# Side-chain choices in a minibinder against peptide deformylase

How can a small protein cover exposed hydrophobic groups while also satisfying the charges beside them? This site on peptide deformylase from Acidobacteriota poses that problem, mixing leucines, proline and valine with glutamates, arginines and loop backbone.

The target sequence: MAVRTVITWGDPRLKVNSADVGEWTPELEQLVEDLFETALAEEGLGIAAPQVGINLNLAVVDLSCGEDPARKTVLINPEIVLTEGSQTGPEGCLSVPGIHEVLERPRKVRVKNRRRDGSWEELEGEDLLARAYCHEIDHLRGRLFVEYFGPVKRQLIQRKYQKNRR

The starting binder, 85 residues long: RAEEYAGLPAEEQIRRMDRVTAAYLRRFPRKRSRGYVEARYHRLRRMLQQGNDAARRAGLFIALVESALETGRDADPRAILPILY

Predicted starting complex, target first:
């Protein structure tokens, strides 16, 4: 069980449409454990495998920050199949350190998700959980949240980001 | 006020955070900041339980949530510390 290095905006691995997870292996189980540990160590509510340089359709979400094992969720080959409503609120990313911006997301989502044994389930998320699911699934499609803003605002965000990295 | 809460022993900070967060979640079931308040509560609670330095942030959190309870206004999600993914 290890904290992994989080790669940041500019790394081309963040821009790759990730490959589906096939058979479940002990190595994938170890990666899941490392993802949860990495999110906790980095003060995040979730993290996607691409953020540690592994382009698989795999992510984790835990809004309880390790306090409630029942809230730990592993997203395996997830797909949003329904969205309802909207919400606006602040969003940040472990791969875009120091940047937070207000972003519109669905208020509620339904996610088709694979279990470890290969069977399928449907997950439902509302409010912050819906935002978390959308954010992590975007990473699996090579999309960063800063891409939702127009070119002027994105340029301002990029300048702030470069300044923060010095 | 936040400074007063920051000076409390960690167990007292946890007890107050438990109480004000429960009250907030019960009273404001549909407020925009609900998820942000709950996630921040869990983060700070974990840090305090582990003996990590979170006293000032816990004091700010308690004061923020108490202000929402007292005024009836929801906490501004932007005033709740950053949530990362």
């Amino acid at each position: 069980m290890a904290v992994r290095t989080v790669i940041t905006w500019g790394d081309p691995r963040l821009k790759v449409n990730s490959a589906d997870v096939g058979e479940w292996t002990p190595e994938l189980e170890q990666l899941v454990e490392d993802l949860f540990e990495t999110a906790l160590a980095e003060e995040g509510l979730g993290i996607a495998a691409p953020q540690v340089g592994i382009n698989l359709n795999l992510a984790v979400v835990d809004l309880s920050c390790g306090e409630d094992p029942a809230r730990k969720t592993v997203l395996i080959n997830p797909e949003i199949v329904l969205t309802e409503g909207s919400q606006t609120g602040p969003e940040g990313c472990l791969s875009v350190p120091g940047i937070h911006e207000v972003l519109e997301r669905p208020r509620k989502v339904r996610v088709k998700n694979r279990r470890r044994d290969g069977s399928w389930e449907e997950l439902e998320g509302e409010d912050l959980l819906a935002r978390a699911y959308c954010h992590e699934i975007d990473h699996l499609r090579g999309r960063l949240f800063v891409e939702y803003f127009g070119p002027v605002k994105r340029q301002l965000i990029q300048r702030k980001y470069q300044k923060n990295r010095r | 006020r936040a400074e007063e809460y920051a000076g409390l022993p960690a167990e007292e900070q946890i007890r107050r955070m438990d109480r004000v967060t429960a009250a907030y979640l019960r009273r404001f079931p549909r407020k925009r900041s609900r998820g942000y308040v709950e996630a921040r509560y869990h983060r700070l609670r974990r840090m305090l339980q582990q003996g990590n330095d979170a006293a000032r942030r816990a004091g700010l959190f308690i004061a923020l949530v108490e202000s929402a309870l007292e005024t009836g206004r929801d906490a501004d999600p932007r005033a709740i510390l950053p949530i990362l993914y």

Each mutant is built from the current lead, the best design so far, and compared with it. Every gain, loss or tie, like every structure, is computed rather than measured.

## Y85N

The binder's terminal Y85 rests against target E91, R131, A132 and H135. Replacing it with asparagine is predicted to be harmless, with no gain, so tyrosine stays. N85 hydrogen-bonds to the backbone of target G46 and L94, which may offset the lost ring packing.

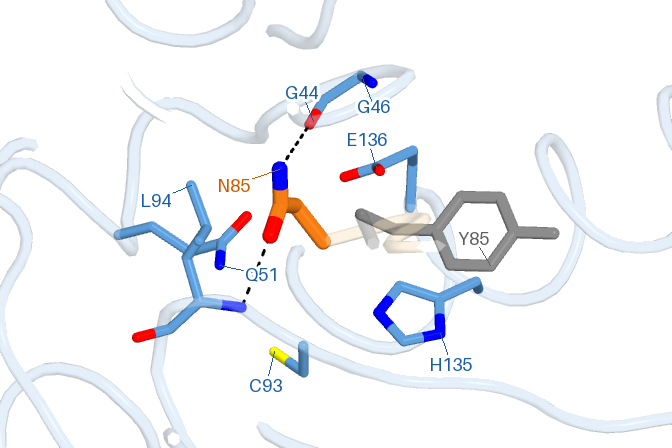
Y85N near target G46, Q51, L94 and H135, with the old side chain gray, the new one orange and target residues blue. Here and below, any dashes link polar atoms that lie close in one sampled model; a bond that most other predictions lack is treated as absent in the text.

## H42E

H42, in binder helix 3, lies against target S64 and C65 and hydrogen-bonds to target E67. The glutamate mutant is predicted to bind worse. It cannot be placed reliably on the target; repulsion from E67 is one plausible cause.

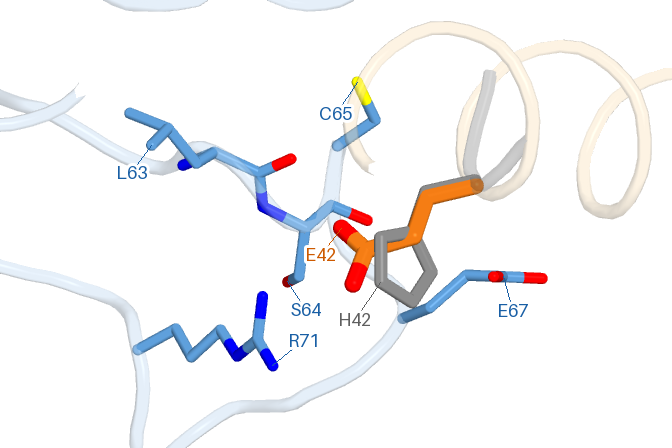
H42E, overlaid on the earlier pose, beside target S64, C65 and E67.

## K31G

K31 sits in a binder loop, without a lasting target contact. Glycine here is predicted to be helpful, and this mutant becomes the current lead. G31 has no steady partner either, although binder R57 gains a salt bridge to target E43. Local contacts do not explain the gain; glycine may let the loop bend more easily.

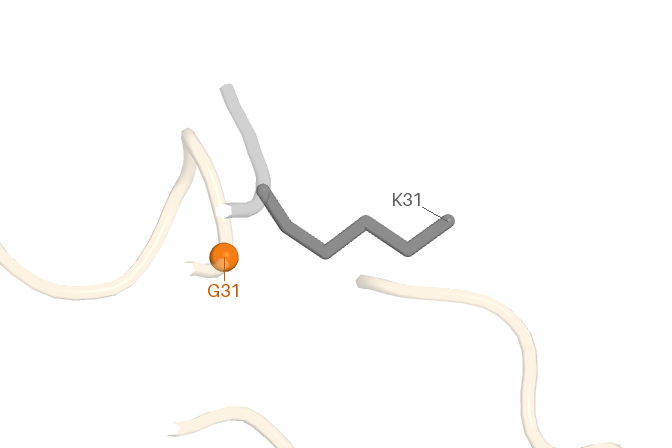
K31G, with no target residue near enough to draw.

## A39M, R46F and Y85N

In helix 3, A39 touches target L45 and R46 touches target L40, while terminal Y85 reaches target H135 and its surroundings. Together, the substitutions are predicted to be very harmful. No dependable binding arrangement emerges. Y85N alone is neutral in the starting design, so suspicion falls on the helix substitutions.

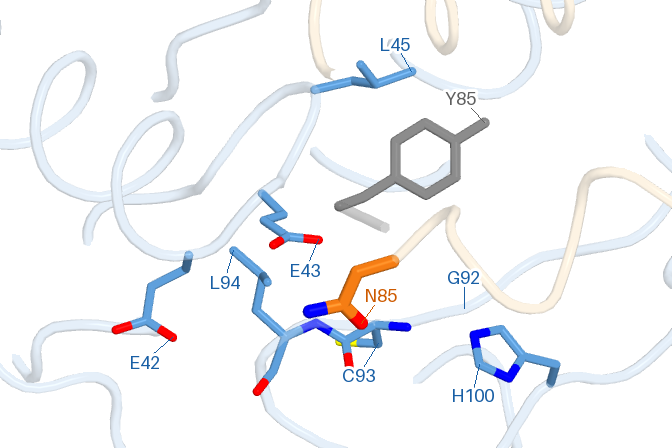
Y85N in this mutant, overlaid on the earlier pose, near target L45, G92, L94 and H100.

## A39K, R43K and R46Y

Binder R43 hydrogen-bonds to the backbone of target L40 and lies against target E43 and C65. It is flanked by A39 and R46, with their leucine contacts. This mutant is far inferior by the score, and its placement is uncertain. A charge beside target L45 may be costly, but so may losing either arginine.

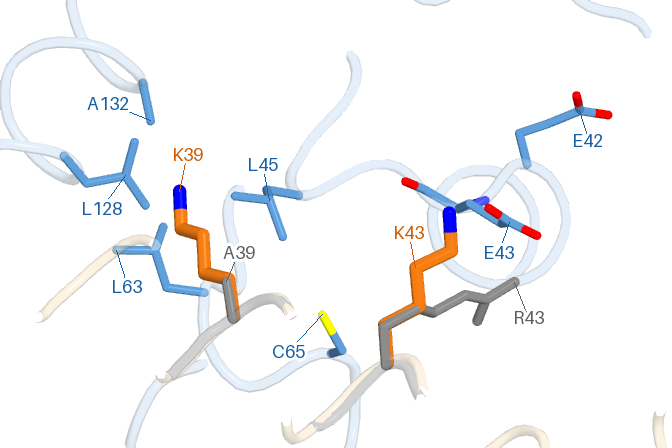
R43K and A39K, overlaid on the earlier pose, near target E43, L45 and C65.

## H42K

In the current lead, H42 nestles against target S64, C65 and E67. With lysine, the design is predicted to bind much worse and has no well-defined pose. Since both charges fare poorly here, the shape and hydrogen bonding of histidine probably matter more than simple attraction.

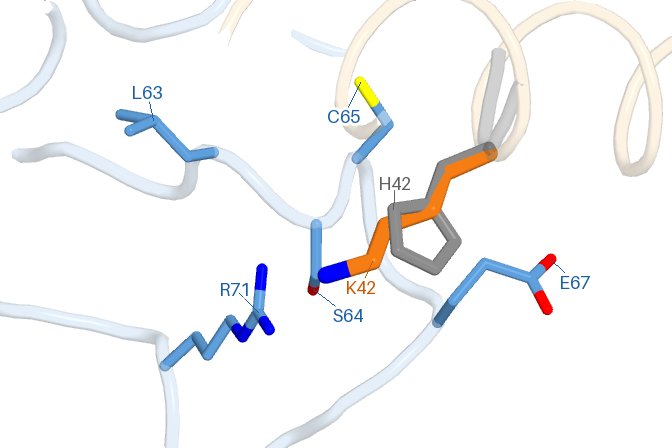
H42K, overlaid on the earlier pose, beside target S64, C65 and E67.

## Y36F

Y36, in helix 3, contacts target P90 and L128 and hydrogen-bonds to target R131 and the P90 backbone. Phenylalanine is predicted to be very harmful, leaving the complex poorly defined. Only the hydroxyl is removed, which suggests that its hydrogen bonds help anchor the helix.

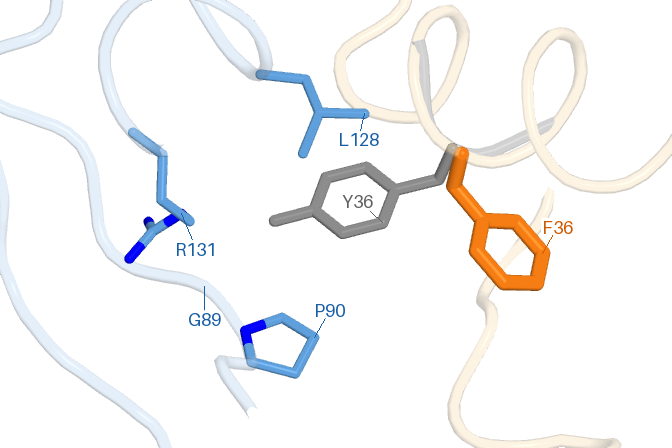
Y36F, overlaid on the earlier pose, among target P90, L128 and R131.

## E38N

E38, also in helix 3, forms a salt bridge with target R71. By the score, asparagine is greatly inferior. The new contacts cannot be assigned with confidence, but a neutral, shorter side chain is probably a poor replacement in this ion pair.

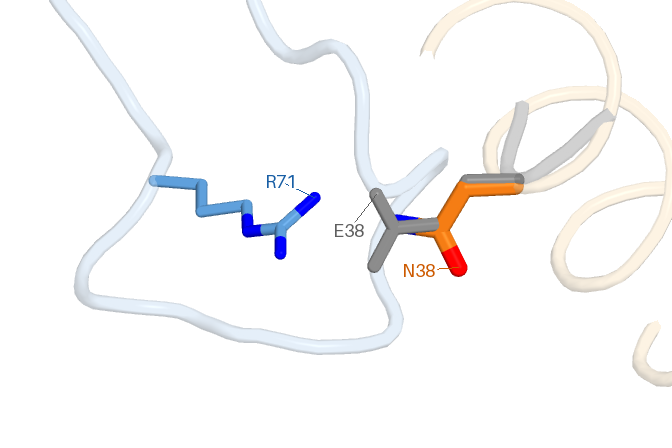
E38N, overlaid on the earlier pose, beside target R71.

## A39K, R46N and R57P

Binder A39 and R46 meet target L45 and L40, respectively, and R57 in helix 4 pairs with target E43. Predicted binding is much worse, with no trustworthy pose. Proline may disturb helix 4 as well as removing its salt bridge, though the three effects cannot be separated.

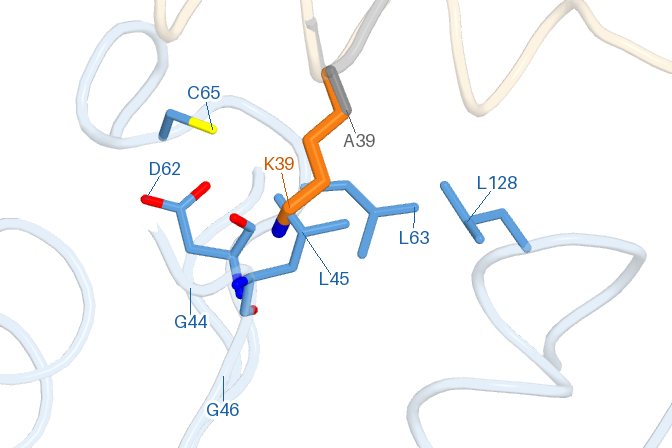
A39K, overlaid on the earlier pose, near target L45, L63, C65 and L128.

## A39L, R43P and R46A

Binder A39, R43 and R46 together cover target L40, E43, L45 and C65. This combination is predicted to be strongly harmful, and the binder's position is unresolved. Proline lacks the backbone NH needed within a helix, so it may distort helix 3; the other substitutions could also contribute.

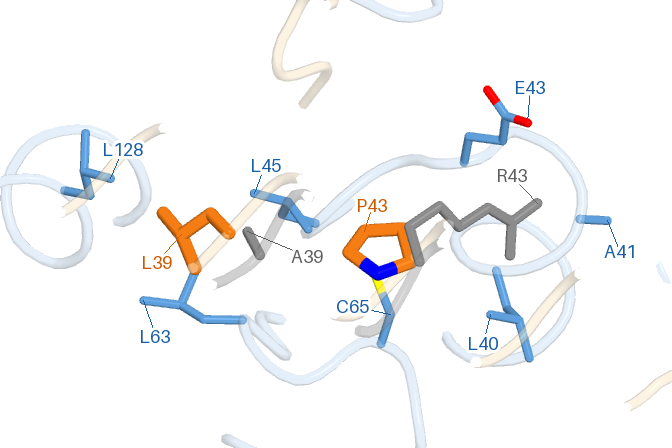
A39L and R43P near target L40, E43, L45 and C65.

## Y36V, R78I and L81V

Binder Y36 shares target P90 with R78 and L81 of helix 5, which also touch target V102 and H100, respectively. The mutant is predicted to bind far worse. No reliable complex results. Losing the tyrosine hydroxyl could suffice, as Y36F suggests, so the helix 5 substitutions cannot be judged.

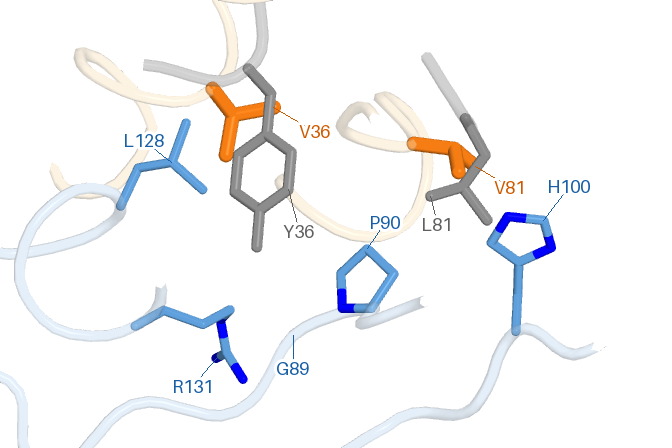
Y36V and L81V near target P90, H100, L128 and R131.

## A39F, N52K and Y85Q

Binder A39 touches only target L45, loop residue N52 has no steady partner, and Y85 contacts target L45, E91, R131, A132 and H135. The mutant is far superior by the score and becomes the current lead, carrying all three substitutions forward.

F39 spreads across target G44, L45, L63, C65 and L128. K52 forms a salt bridge with target E43 as binder R57 loses its own, and Q85 still touches target L45, A132 and H135. Hydrophobic burial and the new ion pair are plausible contributors, but neither is isolated. Position 39 evidently has room, so bulk alone is unlikely to explain the earlier losses involving it.

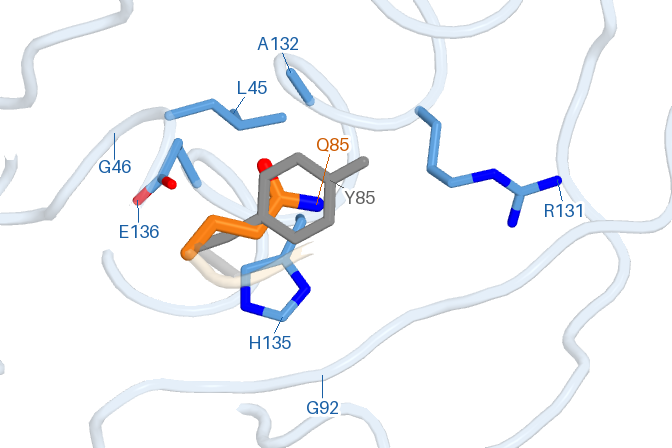
Y85Q among target L45, G92, A132 and H135.

## G35I

G35, in helix 3, only grazes target L128. Isoleucine is predicted to be very harmful. I35 reaches target L63, but neighboring binder Y36 loses its contacts with target P90 and R131 and bonds to the L128 backbone instead. The branched side chain probably pushes this anchor out of position.

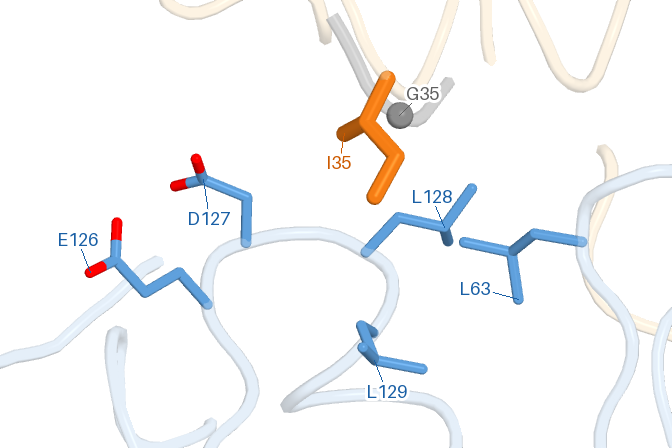
G35I near target L63, D127 and L128.

## G31K, M47N and R78N

Binder G31 brushes target D127, M47 in helix 3 leans on target E43, and R78 meets target V102. This mutant is predicted to bind much worse. N47 hydrogen-bonds to target E43, but N78 scarcely reaches the surface, and binder I83 loses a backbone hydrogen bond to target G92. Looser helix 5 packing and the reversal of K31G may both contribute.

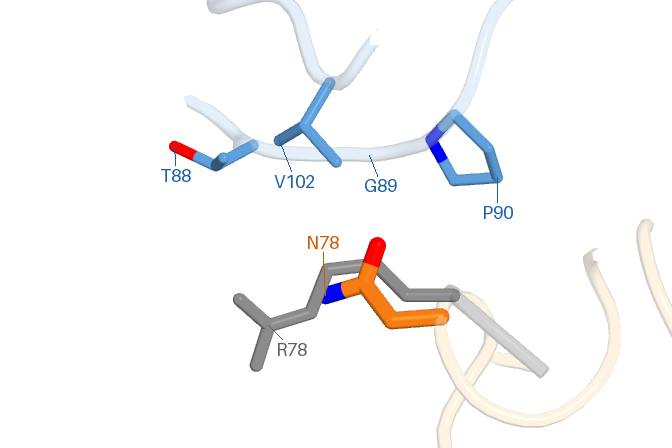
R78N near target T88, G89, P90 and V102.

## R40S

R40, in helix 3, makes only glancing contact with target P90. Serine is predicted to be helpful, giving a new current lead. S40 has no steady partner, but binder R78 gains contact with target T88, and binder I80 and L81 with target P90, while some other contacts disappear. Removing a long side chain may let helix 5 settle differently.

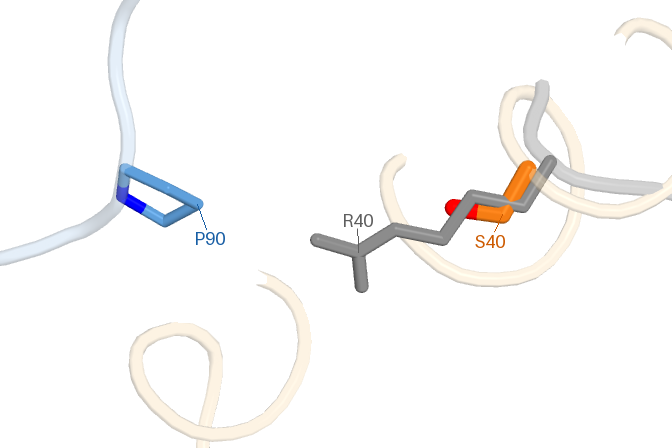
R40S beside target P90.

## E38P, R43L and P77Q

Binder E38 pairs with target R71, R43 hydrogen-bonds to the backbone of target E43, and P77 in helix 5 skims target T88, G89 and P90. By the score, the combination is far inferior. Q77 hydrogen-bonds to target Q87, which binder Y36 releases; L43 retains only packing, and P38 has no steady contact. The lost salt bridge is a likely contributor, consistent with E38N.

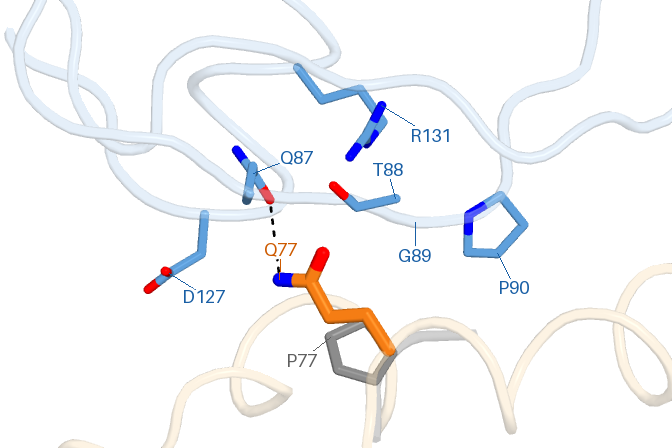
P77Q near target Q87, T88, G89 and P90.

## K31G, A39F, R40S, N52K and Y85Q together

The best design carries these five substitutions. It is predicted to bind far better than the start, with a confidently modelled interface.

Its sequence: RAEEYAGLPAEEQIRRMDRVTAAYLRRFPRGRSRGYVEFSYHRLRRMLQQGKDAARRAGLFIALVESALETGRDADPRAILPILQ

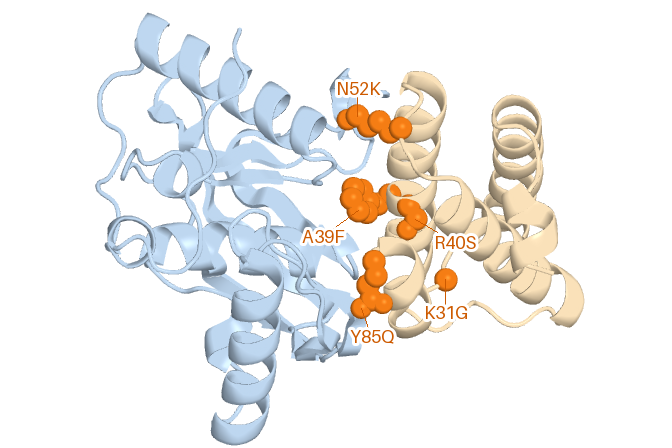
The whole complex, with the target pale blue, the binder pale orange and side chains that differ from the start as orange spheres.

The predictions favor an interface built around binder helix 3. Single substitutions give the clearest evidence: tyrosine at 36 for hydrogen bonds to target Q87 and R131, glutamate at 38 opposite target R71, and histidine at 42 against target S64, C65 and E67. They also favor small residues at 31, 35 and 40.

Combined substitutions, less decisively, support an aromatic ring at 39 over the target's leucines, lysine at 52 beside target E43, and arginines at 43, 46 and 78. Position 85 appears tolerant, and in the final model it touches only target H100. The predictions argue against removing the hydroxyl at 36, neutralizing 38, placing glutamate or lysine at 42, crowding 35 and, more tentatively, introducing proline into the contacting helices.